Engineer: The surface this minibinder covers combines strands, a glutamine-rich loop and a neighbouring helix on a DUF7718 domain-containing protein from Haloferacales.

The target sequence is MSAPSLPTGYDVSKHVPAGRRDCLLTVGFDQHQQQIPRFLVQLHYRVAADPIEWTAIARMDHNETSALGHDVYYKGLHVDVARRSQPTVHLQLAHAPLPISRGAVIRGCANYLKREAEYFVDVFEEHRSPGRPPPWSDGGEPTPMFIRSRRVEEKT

The 78-residue starting binder is QREKYNLDLKADQEKALELFGKILKDSLESAKSGSSSSKGRFSVDDLILFYDMFSDLIDDEEEKKEFKEIIEEIAKLN

In silico complex, binder last:
Amino acid sequence: MSAPSLPTGYDVSKHVPAGRRDCLLTVGFDQHQQQIPRFLVQLHYRVAADPIEWTAIARMDHNETSALGHDVYYKGLHVDVARRSQPTVHLQLAHAPLPISRGAVIRGCANYLKREAEYFVDVFEEHRSPGRPPPWSDGGEPTPMFIRSRRVEEKT
Amino acid sequence: QREKYNLDLKADQEKALELFGKILKDSLESAKSGSSSSKGRFSVDDLILFYDMFSDLIDDEEEKKEFKEIIEEIAKLN
Repeated sequence: MSAPSLPTGYDVSKHVPAGRRDCLLTVGFDQHQQQIPRFLVQLHYRVAADPIEWTAIARMDHNETSALGHDVYYKGLHVDVARRSQPTVHLQLAHAPLPISRGAVIRGCANYLKREAEYFVDVFEEHRSPGRPPPWSDGGEPTPMFIRSRRVEEKT
Repeated sequence: QREKYNLDLKADQEKALELFGKILKDSLESAKSGSSSSKGRFSVDDLILFYDMFSDLIDDEEEKKEFKEIIEEIAKLN
């Protein structure tokens, strides 16, 4: 089974389960001088099966190393939402300041995209308007994100 | 230097585990001394993220437990 490409140019990158067979997350981040200055979390959707094609349908990112980058601690948290035949929509999920660390934000983004994958698929397929995204919040009790990279020996 | 903290899990599994161990060791020493560099130190949430990214490279459950205990100790010192 083919997987979407990992994001390039990050120090750490990994596939993460998205809770659906037709979806997968990718997480990428840099580490520098004991900080995480940049990250990207994406929800990928399998848009075709023969041949297998993946496309990113939701994207959440942070960059504090470039003047043109989106620093979530100053500009707030957003999600870029793809649609099959219309332009990407940029939706704000939370306003600055964010009172949590970059590691918590990354885990929160992954959990949010996993939790709301059905919404993002429905918006991509244009079965649903993007107008009011599901709220970004930790929902009180964080779901543990013990992400296992599948060391796959699922099949012979 | 930057390569010292490069977490490319696919190509350099043994090196990645060494770097993860060093990150935890340095973070624990920094938490105990209270005198980290002026640039700061990884938060507990950062270390949990690193654990989540690396834990599937660790086959030995006792070693996994040791890494989690180090993160818990750092959290207590904060």

Analyst: The binder's second helix lays L49, F50 and M53 against target F29, while its D52 and D56 form salt bridges with target R107 and K14, respectively. Structures and outcomes alike are computed rather than measured, with each change in binding reflecting how a structure prediction model scores that variant's interface. Each design is compared with the parent sequence, meaning the best so far.

Engineer: Take R2K+Q13D+F42I. R2 and Q13 have no stable partners, while F42, in a loop, rests against target Q31, Q34, Q35 and I36. What happens?

Analyst: The design ranks lower and cannot be placed reliably on the target. Losing the aromatic ring may matter, though the swaps are not separated.

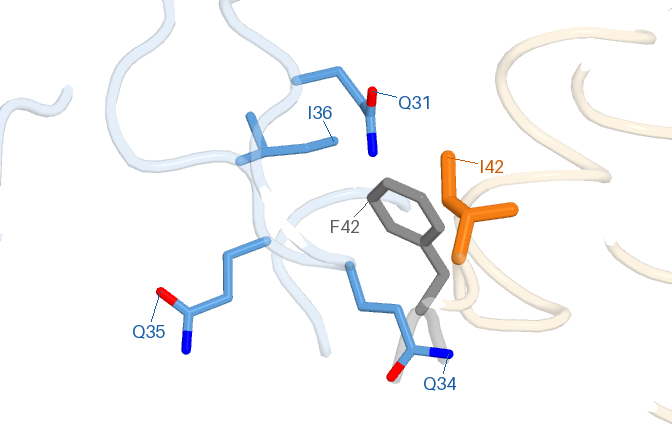
F42I beside target Q31, Q34, Q35 and I36, with the old side chain gray, the new one orange and target residues blue. Dashes in these pictures mark polar contacts in a single prediction; the text goes by what most predictions agree on, which may be fewer bonds.

Engineer: And F42H+Y51I+D52I? Besides F42, this changes Y51, which lies against target F146, and D52, the partner of target R107.

Analyst: Predicted affinity decreases, again without a dependable pose. Isoleucine cannot keep the salt bridge, and histidine is more polar than phenylalanine; either could contribute.

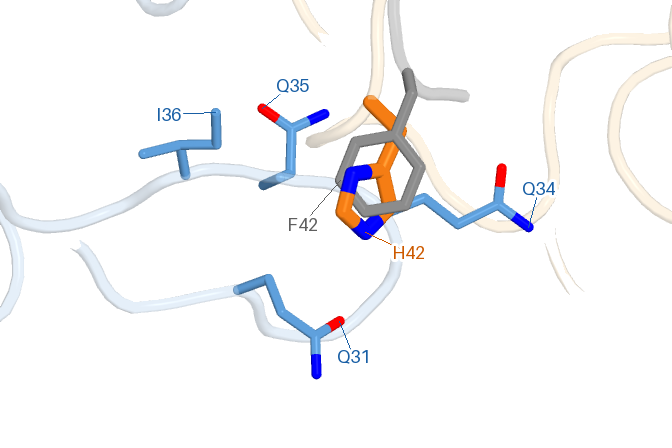
F42H laid onto the parent's pose, near target Q31, Q34, Q35 and I36.

Engineer: What about I23L+F42Y? I23, in the first helix, has no lasting contact, and F42 sits on the target's glutamine-rich loop.

Analyst: This is superior by the score and becomes the parent sequence. The pose shifts: L23 grazes target Q34, Y42 lies against target Q34 and Q35, and binder I48 reaches target F146. Tyrosine preserves a flat ring suited to glutamine side chains, but neither swap can be credited alone.

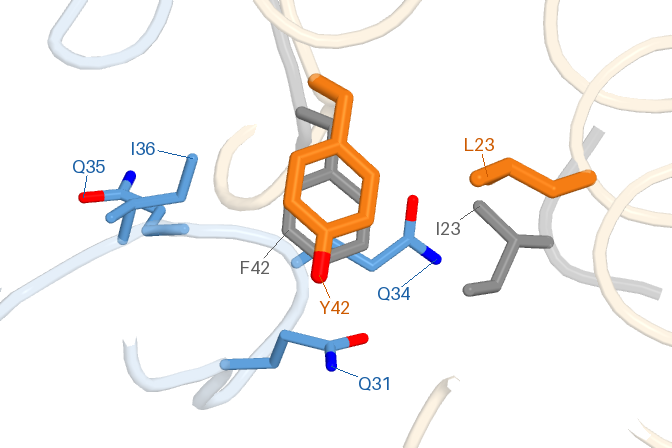
F42Y and I23L with target Q31, Q34, Q35 and I36.

Engineer: How does K15R+E18K+S36T fare? K15 and E18 are in the first helix, S36 is in a loop, and none consistently touches the target.

Analyst: Predicted affinity increases greatly, making this the parent sequence. The new residues also lack steady contacts, but the binder repositions, and its R2 forms salt bridges with target D11 and D30 and leans on target H32. The effect appears indirect; the contacts do not reveal which swap causes it.

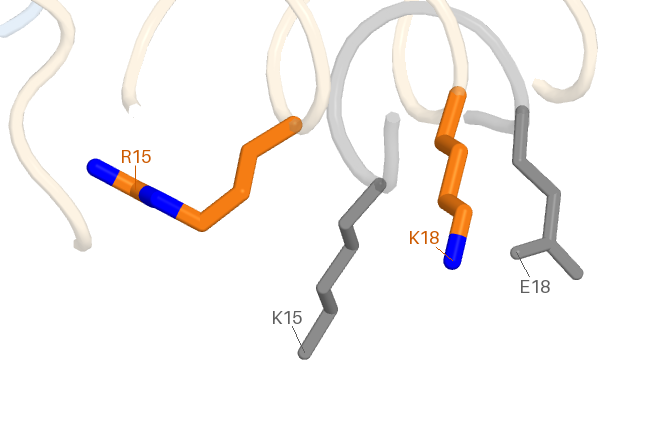
K15R and E18K, with no target residue close enough to draw.

Engineer: Consider R2V+K4I+I48L. R2 holds those salt bridges, K4 bonds to target D11 and the G9 backbone, and I48, in the second helix, meets target R107, M145 and F146.

Analyst: It is expected to be a much weaker binder. V2 and I4 disengage, L48 retains only target R107, and binder D8 loses target H15. Removing positive charges beside the target's aspartates is a likely cause.

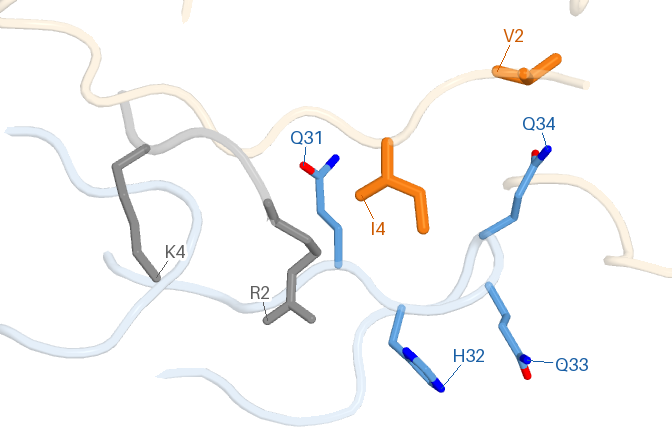
R2V and K4I near target Q31 through Q34, with the old binder laid onto the new pose.

Engineer: What of R2Y+E3H+S43N? R2 pairs with the target's aspartates, E3 brushes target D11, and loop residue S43 hydrogen-bonds to target S101.

Analyst: That ranks far lower. Y2 only skims target Q31 through Q33, H3 brushes target D11, and N43 loses the hydrogen bond. Binder K4 also loses its salt bridge. Tyrosine's bulk probably cannot stand in for arginine's charge.

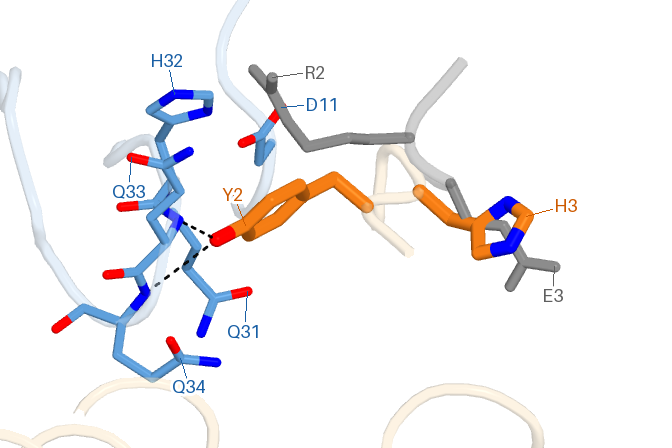
R2Y and E3H near target D11 and Q31 through Q34, with the old binder laid onto the new pose.

Engineer: Next is K39G+I48E+E72I. Loop residue K39 grazes target Q33 and Q34, I48 meets target R107, M145 and F146, and E72, in the third helix, touches target F146.

Analyst: The combination is predicted to be strongly deleterious. E48 gains a salt bridge to target R107 and hydrogen bonds to the target backbone at I147 and R148. G39 grazes target Q33, and I72 meets target F146 and R150. However, the binder shifts and R2 loses its salt bridges, which may outweigh the gains.

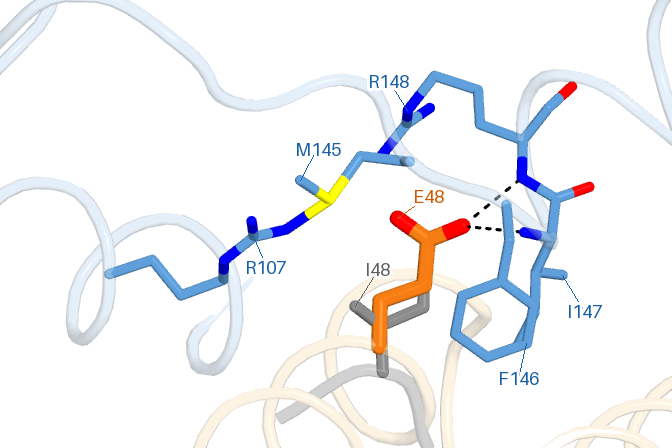
I48E with target R107 and M145 through R148.

Engineer: And Y5F+D8Q+Y42S, all in loops? Y5 pairs its backbone with target D11 and S13, D8 hydrogen-bonds to target H15, and Y42 bonds to target Q31 while resting on Q34 and Q35.

Analyst: Predicted affinity decreases sharply. F5 and Q8 lose their hold, S42 hydrogen-bonds to target Q34, and the altered pose breaks binder R2's salt bridges. Losing the aspartate or the ring at 42 could unsettle the arrangement.

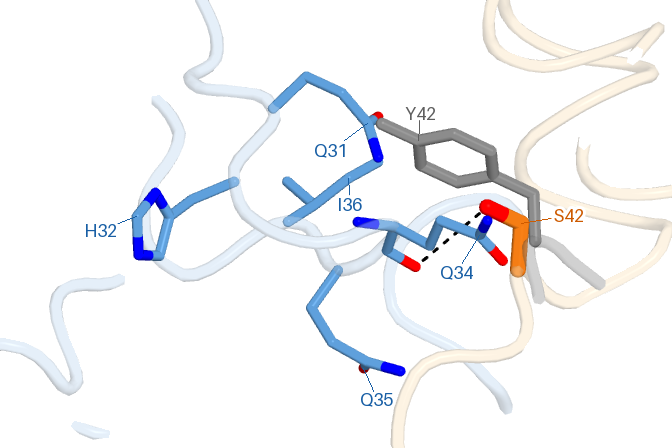
Y42S with target Q31, H32, Q34, Q35 and I36.

Engineer: How about I48E+E69D+E72I? I48 and E72 both touch target F146, while E69, in the third helix, has no regular partner.

Analyst: It is far inferior by the score. E48 again pairs with target R107, I72 keeps target F146, and D69 stays free. Once more the pose moves and binder R2's salt bridges vanish, suggesting that a local gain costs contacts elsewhere. Both designs with I48E also carry E72I, so the cause is not isolated.

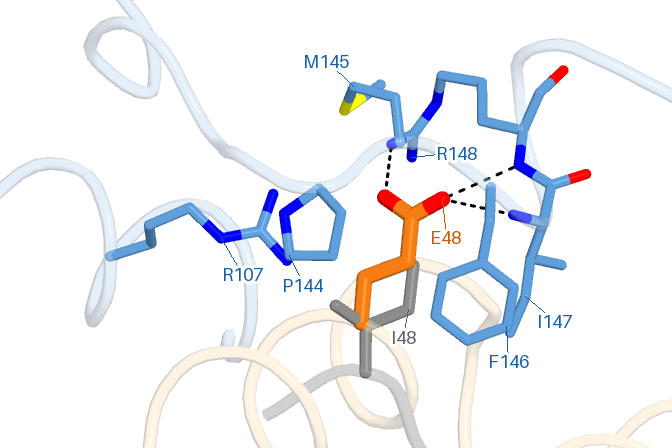
I48E with target R107 and P144 through R148.

Engineer: What does L9D+D59K+I70V do? L9 and D59 are in loops and I70 is in the third helix, all without persistent target contacts.

Analyst: It is predicted to be beneficial and is carried forward as the parent sequence. The replacements stay off the interface, yet binder K39 settles against target Q33, and Y42 gains hydrogen bonds to the target backbone at H32 and Q34. How the swaps bring this about is unclear.

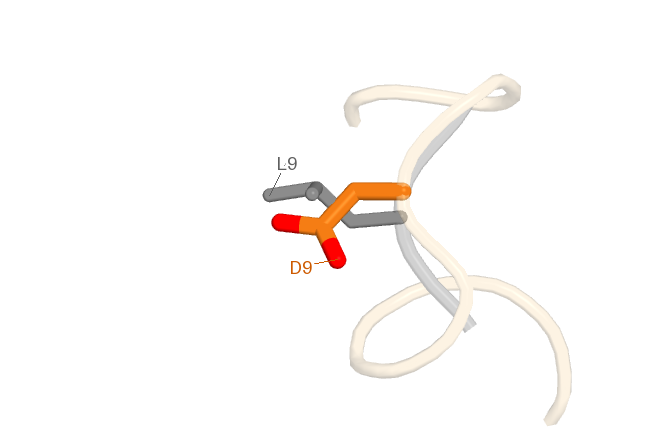
L9D, with no target residue near enough to show.

Engineer: Then E3K+E72I? E3 lightly touches target D11, and E72 now lies against target F146 and I147.

Analyst: This ranks lower. K3 still only brushes target D11, and I72 keeps F146 but not I147 on the target. Binder R2 also loses target D30 and H32. Extra positive charge may help only where it is positioned to pair.

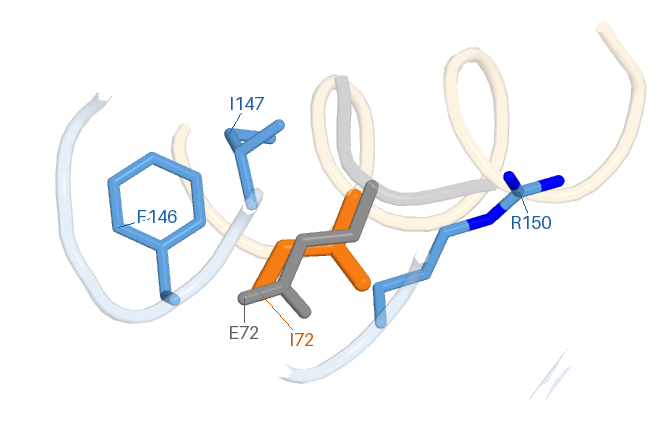
E72I with target F146, I147 and R150.

Engineer: Take R2I+F54Y. R2 engages target D11, D30 and H32, and F54, in the second helix, covers target V12.

Analyst: A much weaker binder is expected. I2 makes no stable contact, Y54 only skims target V12 and Q31, and binder Y42 loses hydrogen bonds. The missing charge is a plausible cause, though a hydroxyl near the target's valine may also be unfavorable.

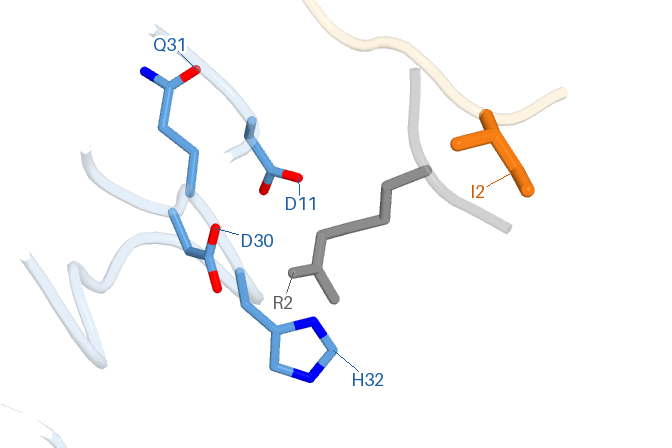
R2I with target D11, D30, Q31 and H32.

Engineer: What about R2Q+N6L+L7F? Along the same loop as R2 and its salt bridges, N6 touches target L6, and L7 rests on target V12 and K14 while pairing backbones with S13.

Analyst: Predicted affinity decreases steeply. Q2 disengages, the binder's new L6 grazes target S13, and F7 lies along target V12 through K14 without the backbone pairing. The pose shifts, and binder Y5 also loses target S13. Glutamine lacks the charge, and the larger ring may push the segment out of alignment.

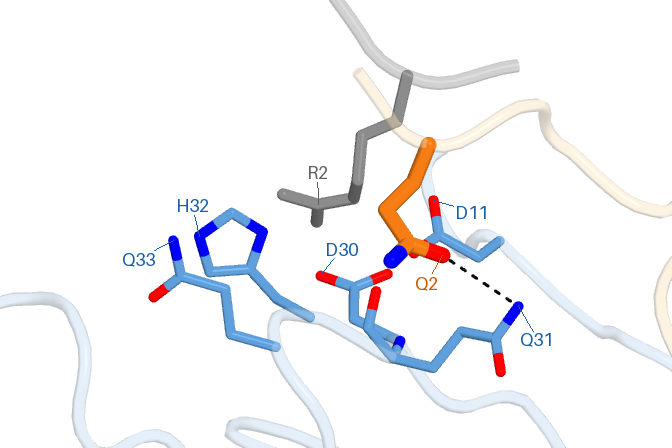
R2Q with target D11 and D30 through Q33.

Engineer: And E3P+D8V+F54Y? E3 brushes target D11, D8 touches target K14 and hydrogen-bonds to H15's side chain and backbone, and F54 covers target V12.

Analyst: By the score, it is markedly inferior. P3 still brushes target D11, V8 merely grazes target L6, and Y54 bonds to target Q31 while binder Y42 loses that bond. Valine's side chain cannot hydrogen-bond, which probably contributes.

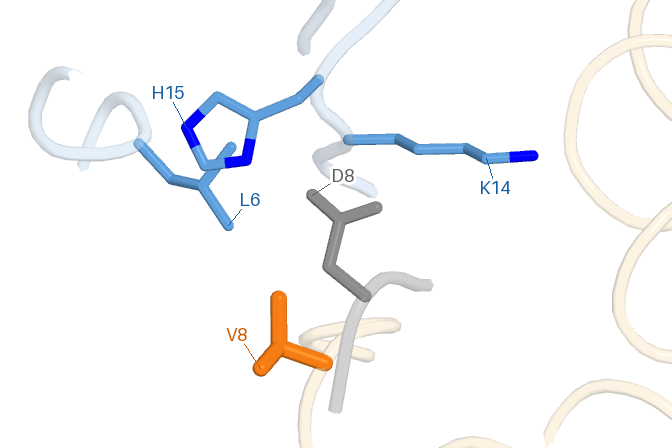
D8V with target L6, K14 and H15.

Engineer: How does Y5F+L19Y+K22R compare? Y5 pairs backbones with target D11 and S13. In the first helix, L19 skims target Q31 and K22 has no steady partner.

Analyst: It is predicted to be neutral, so the parent sequence stays. F5 keeps the pairing, suggesting that the hydroxyl there is dispensable. R22 remains free, and Y19 hydrogen-bonds to target Q31, perhaps offsetting the bonds binder Y42 loses to the target backbone.

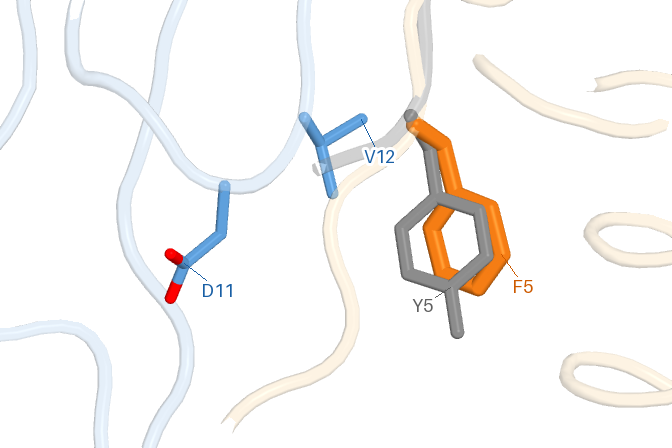
Y5F with target D11 and V12.

Engineer: Consider L23I+Y42F+V70I, which restores starting residues. L23 grazes target Q31, Y42 bonds to target Q31, H32 and Q34, and V70 has no lasting contact.

Analyst: It ranks about level, leaving the parent sequence in place. I23 and I70 behave like the residues they replace, and F42 still lies against target Q34 and Q35. In this background the ring seems to matter more than its hydroxyl.

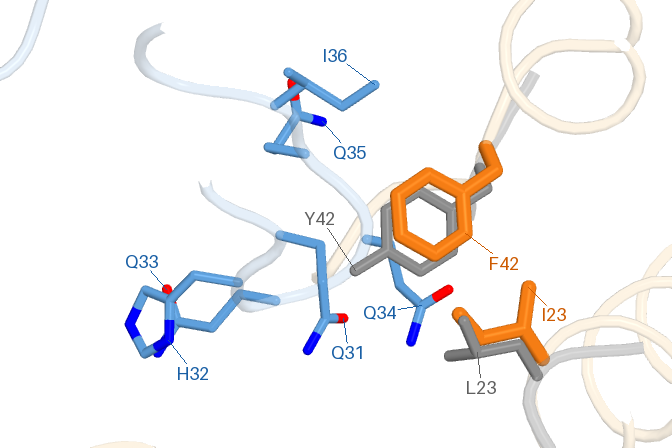
Y42F and L23I with target Q31 through I36.

Engineer: What happens with R2K+Y5M+I71V? R2 bridges target D11 and D30, Y5 pairs with the target's strand, and I71, in the third helix, touches target I147.

Analyst: The design ranks far lower. K2 only grazes target Q31, M5 preserves the backbone pairing, V71 loses its contact, and binder Y42 sheds its hydrogen bonds. Charge alone may be insufficient at position 2, where arginine's broad, forked tip can span neighbouring carboxylates.

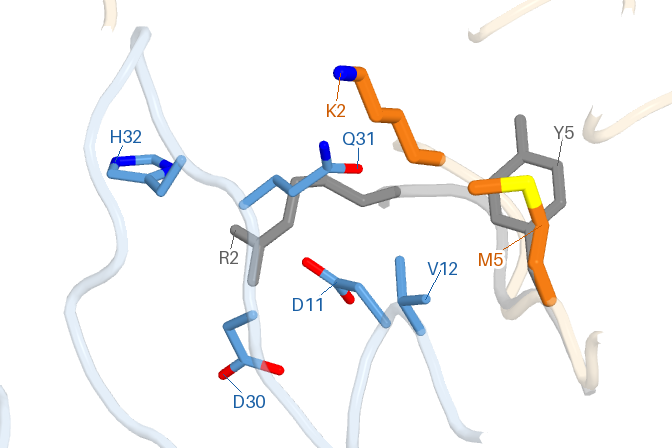
R2K and Y5M with target D11, V12, D30, Q31 and H32.

Engineer: And K39R+D45E? K39 rests on target Q33, while D45, in the second helix, hydrogen-bonds to target S101 and touches A104.

Analyst: Predicted affinity is essentially unchanged, and the parent sequence is kept. R39 brushes target Q34 and Q35, while E45 retains target A104 without the hydrogen bond. The lost contacts appear to contribute little.

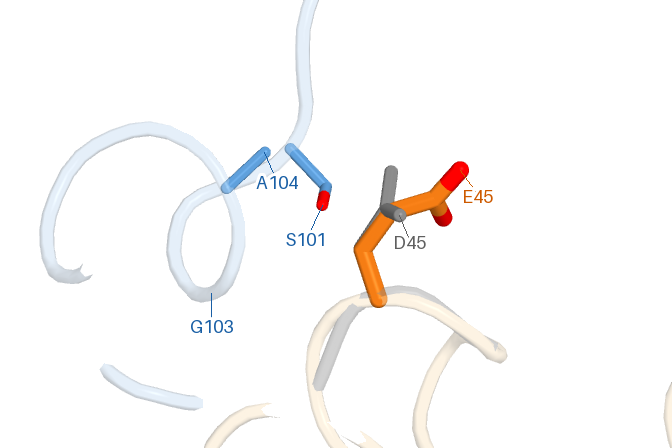
D45E with target S101, G103 and A104.

Engineer: Which design is best overall?

Analyst: The one combining I23L+F42Y, K15R+E18K+S36T and L9D+D59K+I70V. It ranks far higher than the start, with a confidently predicted interface.

Its sequence is QREKYNLDDKADQERALKLFGKLLKDSLESAKSGSTSSKGRYSVDDLILFYDMFSDLIKDEEEKKEFKEVIEEIAKLN

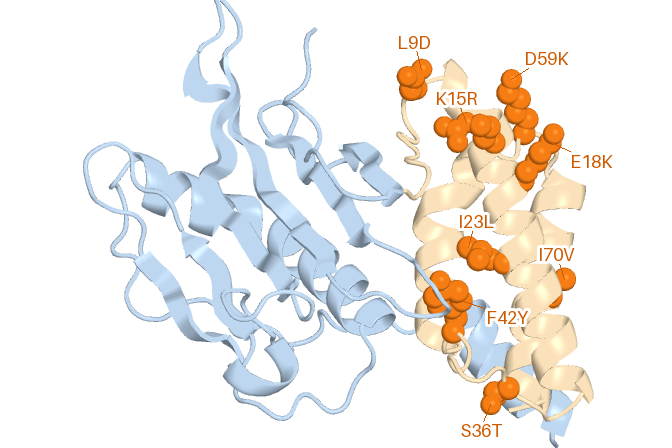
The whole final complex, with the target pale blue, the binder pale orange and side chains that differ from the start as orange spheres.

Engineer: So what does this target want from a binder?

Analyst: The predictions favor an N-terminal segment fastened along the target's strand. Binder R2 spans target D11 and D30, K4 adds a salt bridge, positions 5 and 7 pair backbones, and D8 hydrogen-bonds to target H15. Every design replacing R2 or D8 ranks lower, although each includes other swaps. Tyrosine or phenylalanine suits binder positions 5 and 42.

In the modelled core, the binder's hydrophobic L49, F50 and M53 cover target F29, flanked by acidic D52 and D56 facing target R107 and K14. These are mostly unvaried, so their importance is inferred from contacts. Nonpolar binder side chains also meet target V12, through L7 and F54, and target I147, through I48 and I71.

The predictions disfavor combinations that replace R2, even with lysine, shrink position 42, or introduce F54Y or E72I, the latter especially with I48E. They favor preserving the whole pose over adding one attractive bond, and they leave room for gains from positions outside the interface.